Interviewer: A histidine sits on a loop of our target, a DinB-like domain-containing protein, at a site with both hydrophobic and acidic residues. The target sequence is: MNKTDVLETIRSAHTSLEDLLAPLSERQFCTATLEGQRSIKDILAHIAAWERLCADSIAELVHGELPSLPAEDDDTRNEQILLENRDRSLHEVQGDFRDAYQQLLRQVGVLFQTLPEEDLNDPHRFPWLEGHSLLAFIAGNSYDHYGEHAEQIRAWLHASKVQE

The starting minibinder, 69 residues long, is: SENEVEITWREFLLIKREFIALYRKVKPEATKEEIEEEFRKFYEELKKDKEVKEFNLELIKKKMLKFIQ

Here is the predicted structure of the unmutated complex.
């Protein structure tokens, strides 16, 4: 994929997730119905947290610094994100969800003003990505991540309809 | 090489998380630095393993245990 395709894919996948969420009631957002006693609201906070981490890593890269990667203890980080956000209102979490997306999109856009096309796809260009390309890192924290949770949400909504 | 399995960033993070958990269970006194080095070795072997044709967490976990032990 080239830089334009990446930006378009991020926007498209996020719009698809937003469209999935748009008709949901507050009860549907806040009911613990997903793996690990998590709600759709908790999933939104989780997506936002990883988008901000990715955006921060990209900002560090833009400033010529070595980005901090997600810790080897991903379960501990995910639990901390959950505990920090689960008592926030749906309105606050929805706002954070949109703001984190805009922050990520802004930082990717800034990076792409100067990033050579060959550097986007080279799995060896950034040693801190441990044999993965910058594309893979951005995808995993954006459109692949949105897609993964959209599939989980769709499966839950389908199961609810079947049991009606 | 051309025969290396494609692993997404999300799959990579999951593999790394499972490796750390299993490594600490087998070697509870292992340092962070030891685990990171051993994971790097394991992951390079995993990417070249012809038995691993696509992401399969159960197969990969069996290979983790064999590598650590």
């Amino acid at each position: 994929m080239n830089k334009t395709d990446v930006l378009e894919t991020i926007r498209s996948a996020h719009t698809s997730l937003e469209d999935l969420l748009a008709p949901l009631s507050e009860r549907q957002f806040c009911t613990a119905t997903l793996e690990g006693q998590r709600s759709i609201k908790d999933i939104l906070a989780h997506i936002a947290a990883w988008e901000r981490l990715c955006a921060d890593s990209i900002a560090e890269l833009v400033h010529g610094e070595l980005p901090s990667l997600p810790a080897e203890d991903d379960d501990t980080r995910n639990e901390q994100i959950l505990l920090e956000n689960r008592d926030r209102s749906l309105h606050e979490v929805q706002g954070d969800f949109r703001d984190a997306y805009q922050q990520l999109l802004r930082q990717v856009g800034v990076l792409f003003q100067t990033l050579p096309e060959e550097d986007l796809n080279d799995p060896h260009r950034f040693p801190w990505l441990e044999g993965h390309s910058l594309l893979a890192f951005i995808a995993g924290n954006s459109y692949d991540h949105y897609g993964e949770h959209a599939e989980q949400i769709r499966a839950w909504l389908h199961a609810s309809k079947v049991q009606e | 090489s051309e025969n290396e399995v494609e692993i997404t960033w999300r799959e990579f993070l999951l593999i790394k998380r499972e490796f750390i958990a299993l490594y600490r269970k087998v070697k509870p006194e292992a340092t962070k630095e030891e685990i990171e080095e051993e994971f790097r070795k394991f992951y390079e072997e995993l990417k070249k393993d012809k038995e691993v044709k696509e992401f399969n967490l159960e197969l990969i976990k069996k290979k983790m245990l064999k590598f650590i032990q």

How do they meet?

Designer: That histidine, target H132, touches W9 and F12 on the binder's first helix and Y43 on its second. Every edit is on the binder, and any residue numbered above 69 is the target's. The structures and each shift in binding are computed, with no measurement to confirm them.

Interviewer: What does W9V+R10Q do?

Designer: W9 lies against target L69, L129, H132, F137 and G140, while R10 meets G140 and H145 and pairs with E148. The design is a poorer predicted binder than the start. It has no reliable pose, but probably loses both hydrophobic coverage and a charge pair.

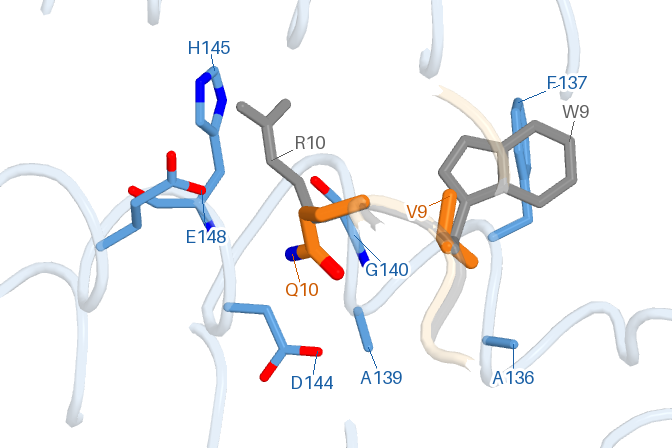
W9V+R10Q is overlaid on the earlier pose near target F137 and E148, with old side chains gray, new ones orange and target residues blue. Only one of the repeated predictions is pictured each time, with dashes for its possible hydrogen bonds; the text counts only contacts that most of the models share.

Interviewer: And W9L+R10H, replacing the same contacts?

Designer: The predicted effect is negative, with placement again uncertain. Leucine may be too small to replace tryptophan, and histidine is shorter than arginine and mostly neutral.

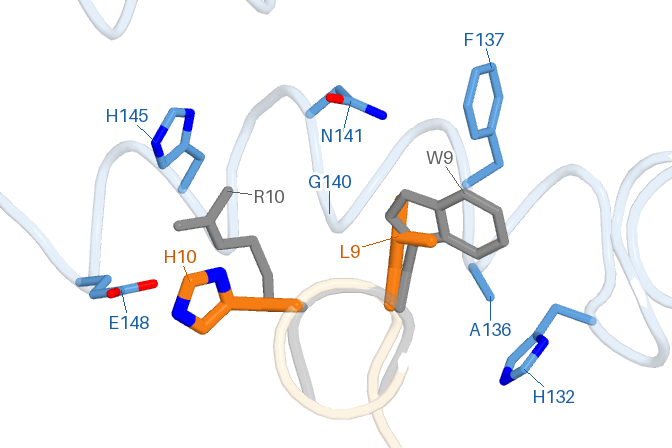
W9L+R10H is overlaid on the earlier pose near target H132, F137 and E148.

Interviewer: What about R17Y+K47H?

Designer: R17, on the first helix, forms a salt bridge with D75; K47, on the second, grazes G131. This is predicted to bind worse. No dependable pose emerges, though losing positive charge beside an acid could explain it.

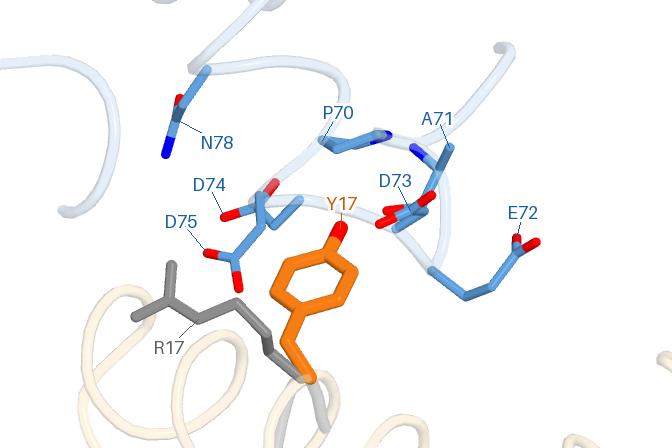
R17Y is overlaid on the earlier pose near target D74 and D75.

Interviewer: How does F12V+K16E fare?

Designer: F12 rests against E130 and H132, and K16 pairs with E130. It is a poorer predicted binder, with unresolved contacts. Valine presumably covers less of the loop, while glutamate may repel E130.

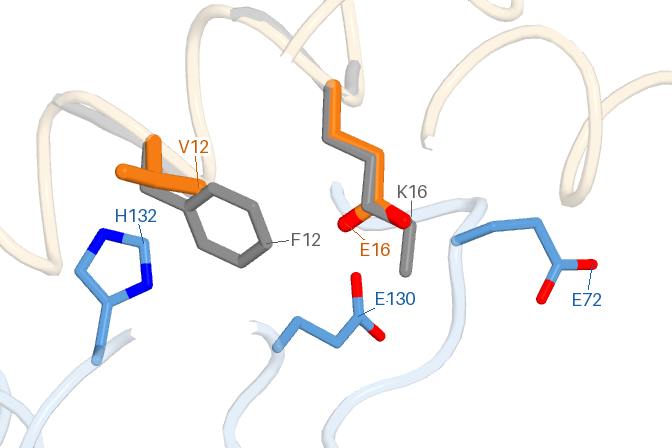
F12V+K16E is overlaid on the earlier pose near target E130 and H132.

Interviewer: And I7F+K32L?

Designer: I7, in a loop, brushes H132, and K32, on the second helix, brushes E72. The predicted effect is negative, so the start remains the running best. Without a trustworthy pose, the cause is unclear.

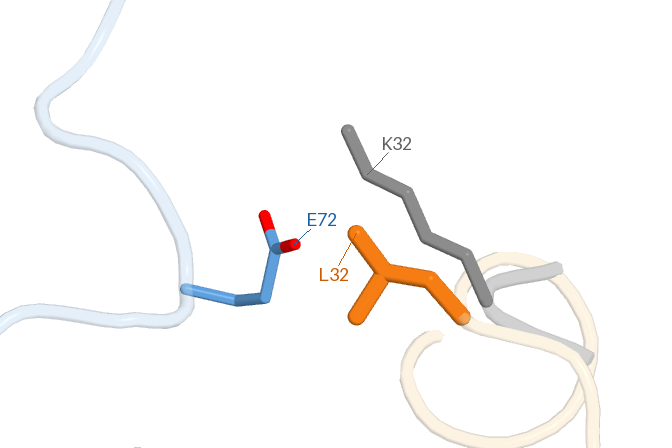
K32L is overlaid on the earlier pose near target E72.

Interviewer: What happens with A21R?

Designer: A21, on the first helix, has no lasting target contact. The design is a better predicted binder and becomes the running best. R21 finds no steady partner either, and W9 loses target L69, so contacts don't explain the gain. General attraction to the acidic surface is one possibility.

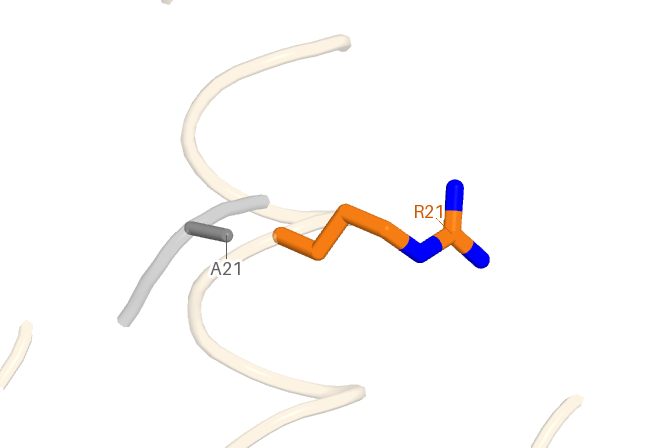
A21R is shown with no target residue close enough to draw.

Interviewer: On that background, what does E4L+R10Q do?

Designer: E4 is a loop residue without a regular target partner, whereas R10 contacts G140, H145 and E148. This is predicted to bind far worse and cannot be placed reliably. Losing the arginine is the likelier cause, though E4L may contribute.

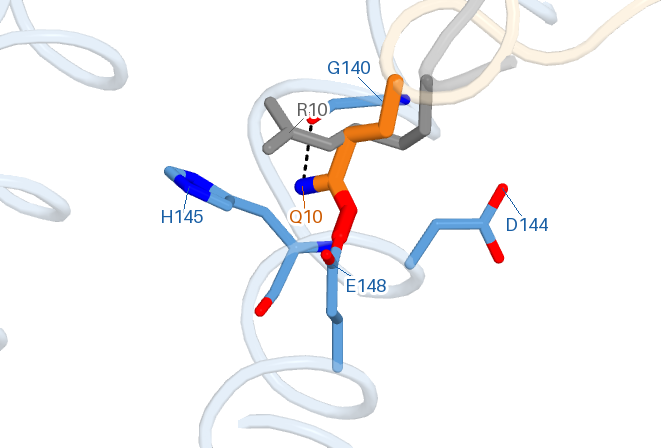
R10Q is shown near target G140, H145 and E148.

Interviewer: And L13R+L14K?

Designer: Both leucines sit on the first helix, where L13 skims D74 and L14 makes no consistent contact. The predicted effect is positive, and both edits carry forward. R13 forms a salt bridge with D74, and K14 with E148. W9 also gains contact with A136, R10 with D144 and R17 with D74. Long, positive side chains probably suit these acids better than leucines, though neither edit can be credited alone.

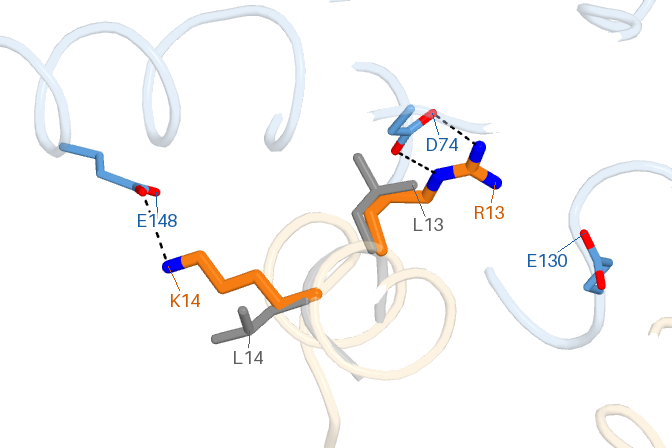
L13R+L14K is shown with target D74, E130 and E148.

Interviewer: What about F12W?

Designer: F12 still lies against E130 and H132. The design is a far poorer predicted binder than the running best. W12 keeps both partners, but W9 trades L129 for N141, and R10 leaves D144 and E148 for target W50 and N141. The larger ring seems to shift its neighbours out of favorable positions.

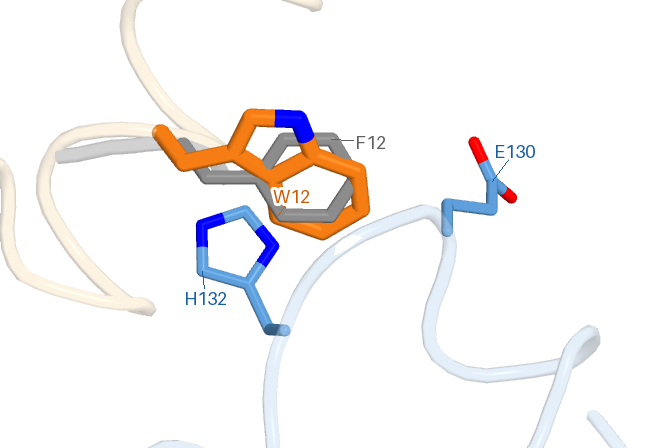
F12W is shown with target E130 and H132.

Interviewer: How does K32L+E44K compare?

Designer: K32 now hydrogen-bonds to the backbone of A71, and E44, also on the second helix, has no stable target contact. This is predicted to bind better and becomes the running best. L32 settles against E72 and D73, while K44 stays unpaired. Binder E36 no longer sits near the like-charged E130, although R10 loses D144 and R17 its bridge to D75. New packing or reduced repulsion may help, but K32L also appears in a poorer design with I7F, so its own contribution is uncertain.

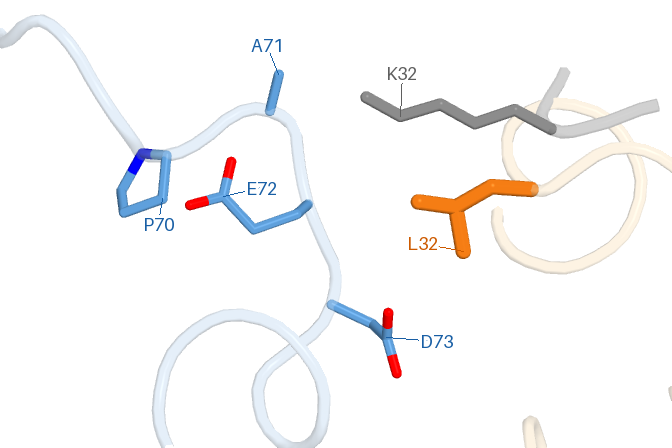
K32L is shown with target A71, E72 and D73.

Interviewer: What does R17Y do alone?

Designer: In the running best, R17 leans on D74 and forms a salt bridge with it. The predicted effect is strongly negative, with no dependable pose. Tyrosine offers bulk without charge, which suggests that this acidic patch needs a positive partner.

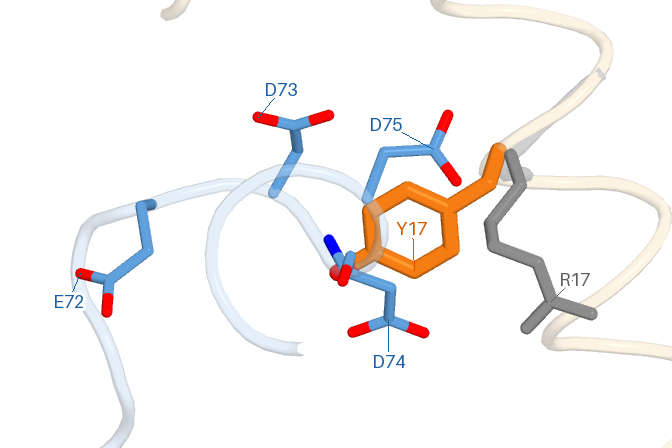
R17Y is overlaid on the earlier pose near target D73, D74 and D75.

Interviewer: And R10Q+L32A?

Designer: R10 touches G140 and H145 and pairs with E148; L32 covers E72 and D73. The design is predicted to bind far worse. Q10 meets D144 and hydrogen-bonds to E148, while A32 loses steady contact. R17 switches from D74 to D75, and R21 loses a salt bridge it has by now formed with D75. A neutral hydrogen bond probably cannot replace the charge pair, and alanine seems too short to reach the loop.

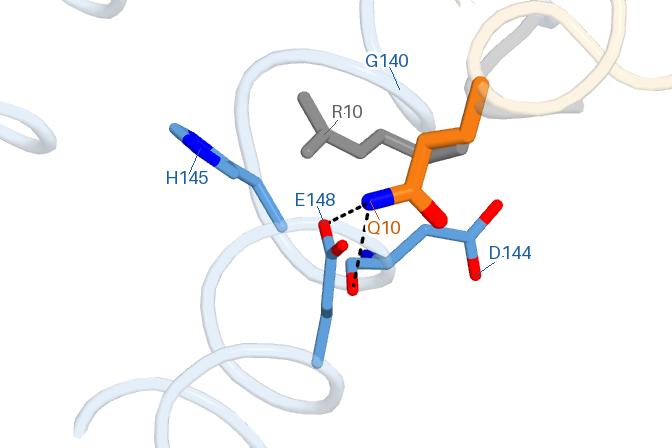
R10Q is shown with target D144, H145 and E148.

Interviewer: What about F12S?

Designer: It replaces the ring lying against E130 and H132, and the result is a far poorer predicted binder. S12 retains only H132, and binder Y43 stops packing against that histidine. New links from R10 to N141 and from R17 to D75 apparently don't compensate. Since tryptophan also fares badly, phenylalanine's size and shape seem to matter.

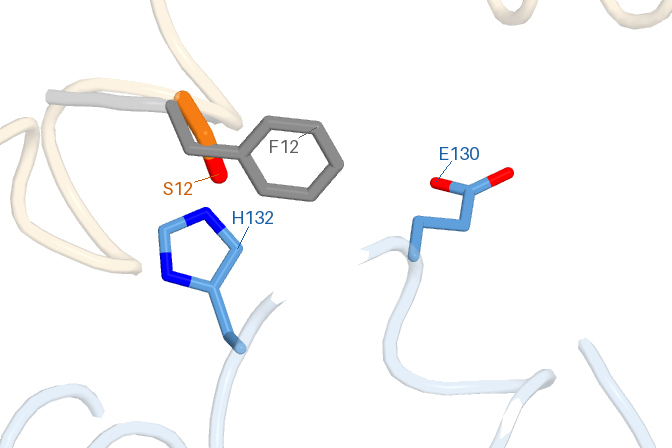
F12S is shown with target E130 and H132.

Interviewer: How does R13V+L32A fare?

Designer: R13 pairs with D74, beside L32's partners E72 and D73. The predicted effect is strongly negative. V13 only grazes D74, A32 holds no contact, and R17 moves its bridge to D75, though R10 regains D144. Together the edits probably loosen the hold on this acidic stretch.

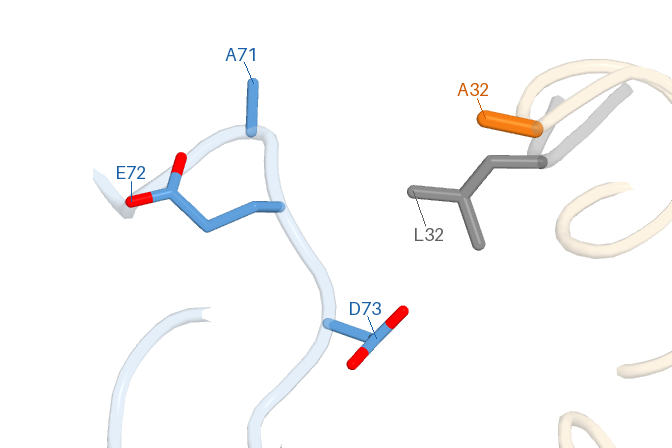
L32A is shown with target A71, E72 and D73.

Interviewer: And R10H+K47T?

Designer: R10 reaches across G140 and H145 to E148, and K47 lightly touches G131. This is predicted to bind worse. H10 rests against E148 and hydrogen-bonds to it, while T47 has no steady partner. The missing salt bridge is a plausible cause, consistent with the other designs that replace R10.

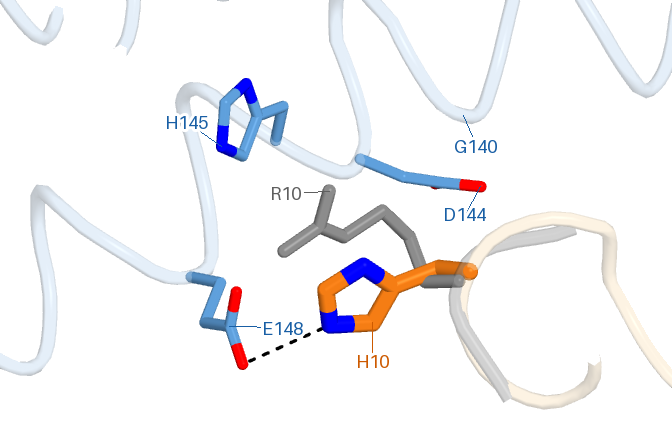
R10H is shown with target G140, H145 and E148.

Interviewer: What happens with I7Y+R13H?

Designer: I7 brushes H132, and R13 bridges to D74. Predicted binding is about unchanged, so the running best stays. Y7 hydrogen-bonds to H132 through its backbone, H13 hydrogen-bonds to D74, and R10 gains D144, but Y43 loses H132. The gains and losses may cancel, or a polar contact may suffice at position 13.

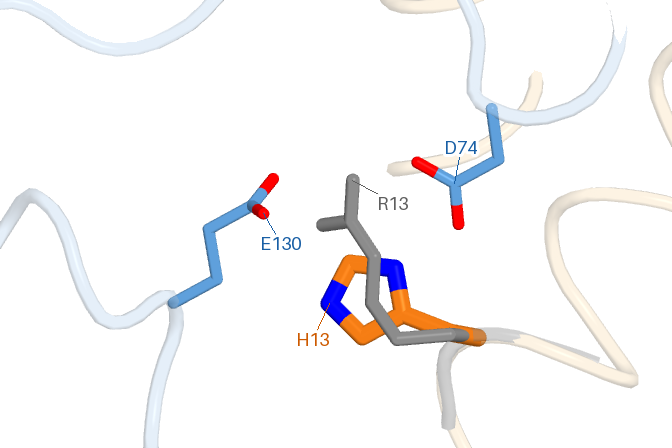
R13H is shown with target D74 and E130.

Interviewer: And W9Q+R13H?

Designer: W9 spans L129, H132, A136, F137 and G140, while R13 pairs with D74. The design is a far poorer predicted binder, with no reliable placement. Because R13H is tolerated alongside I7Y, losing tryptophan's broad ring is the likelier cause.

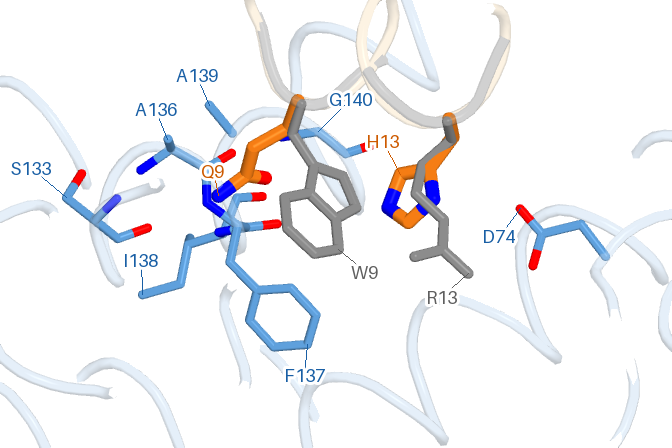
W9Q+R13H is overlaid on the earlier pose near target D74, A136 and F137.

Interviewer: Which design ranks highest overall?

Designer: The one carrying L13R+L14K+A21R+K32L+E44K, which has a confidently modelled interface and is predicted to bind far better than the start. Its sequence is: SENEVEITWREFRKIKREFIRLYRKVKPEATLEEIEEEFRKFYKELKKDKEVKEFNLELIKKKMLKFIQ

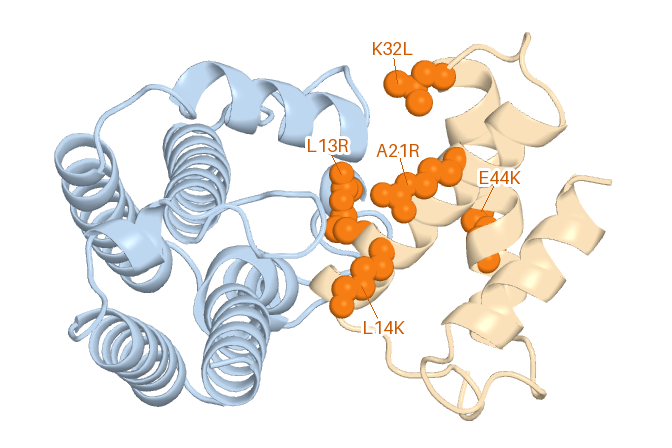
The final complex shows the target in pale blue and the binder in pale orange, with side chains that differ from the start as orange spheres.

Interviewer: What does this target want from a binder?

Designer: The predictions favor an aromatic core flanked by positive charge. On the binder, W9 covers the patch around target L129 and F137, F12 fits against E130 and H132, and Y43 hydrogen-bonds to H132. Around them, long basic side chains meet the target's acids: R10 and K14 pair with E148, K16 with E130, R13 and R17 with D74, R21 with D75, and R24 with D73. L32 adds packing against E72 and D73.

They argue most directly against making F12 larger or much smaller, and against tyrosine at 17. The evidence from paired edits also disfavors replacing W9 or R10, putting an acid at 16, valine at 13 or alanine at 32, although position 13 may accept a polar side chain that still reaches D74.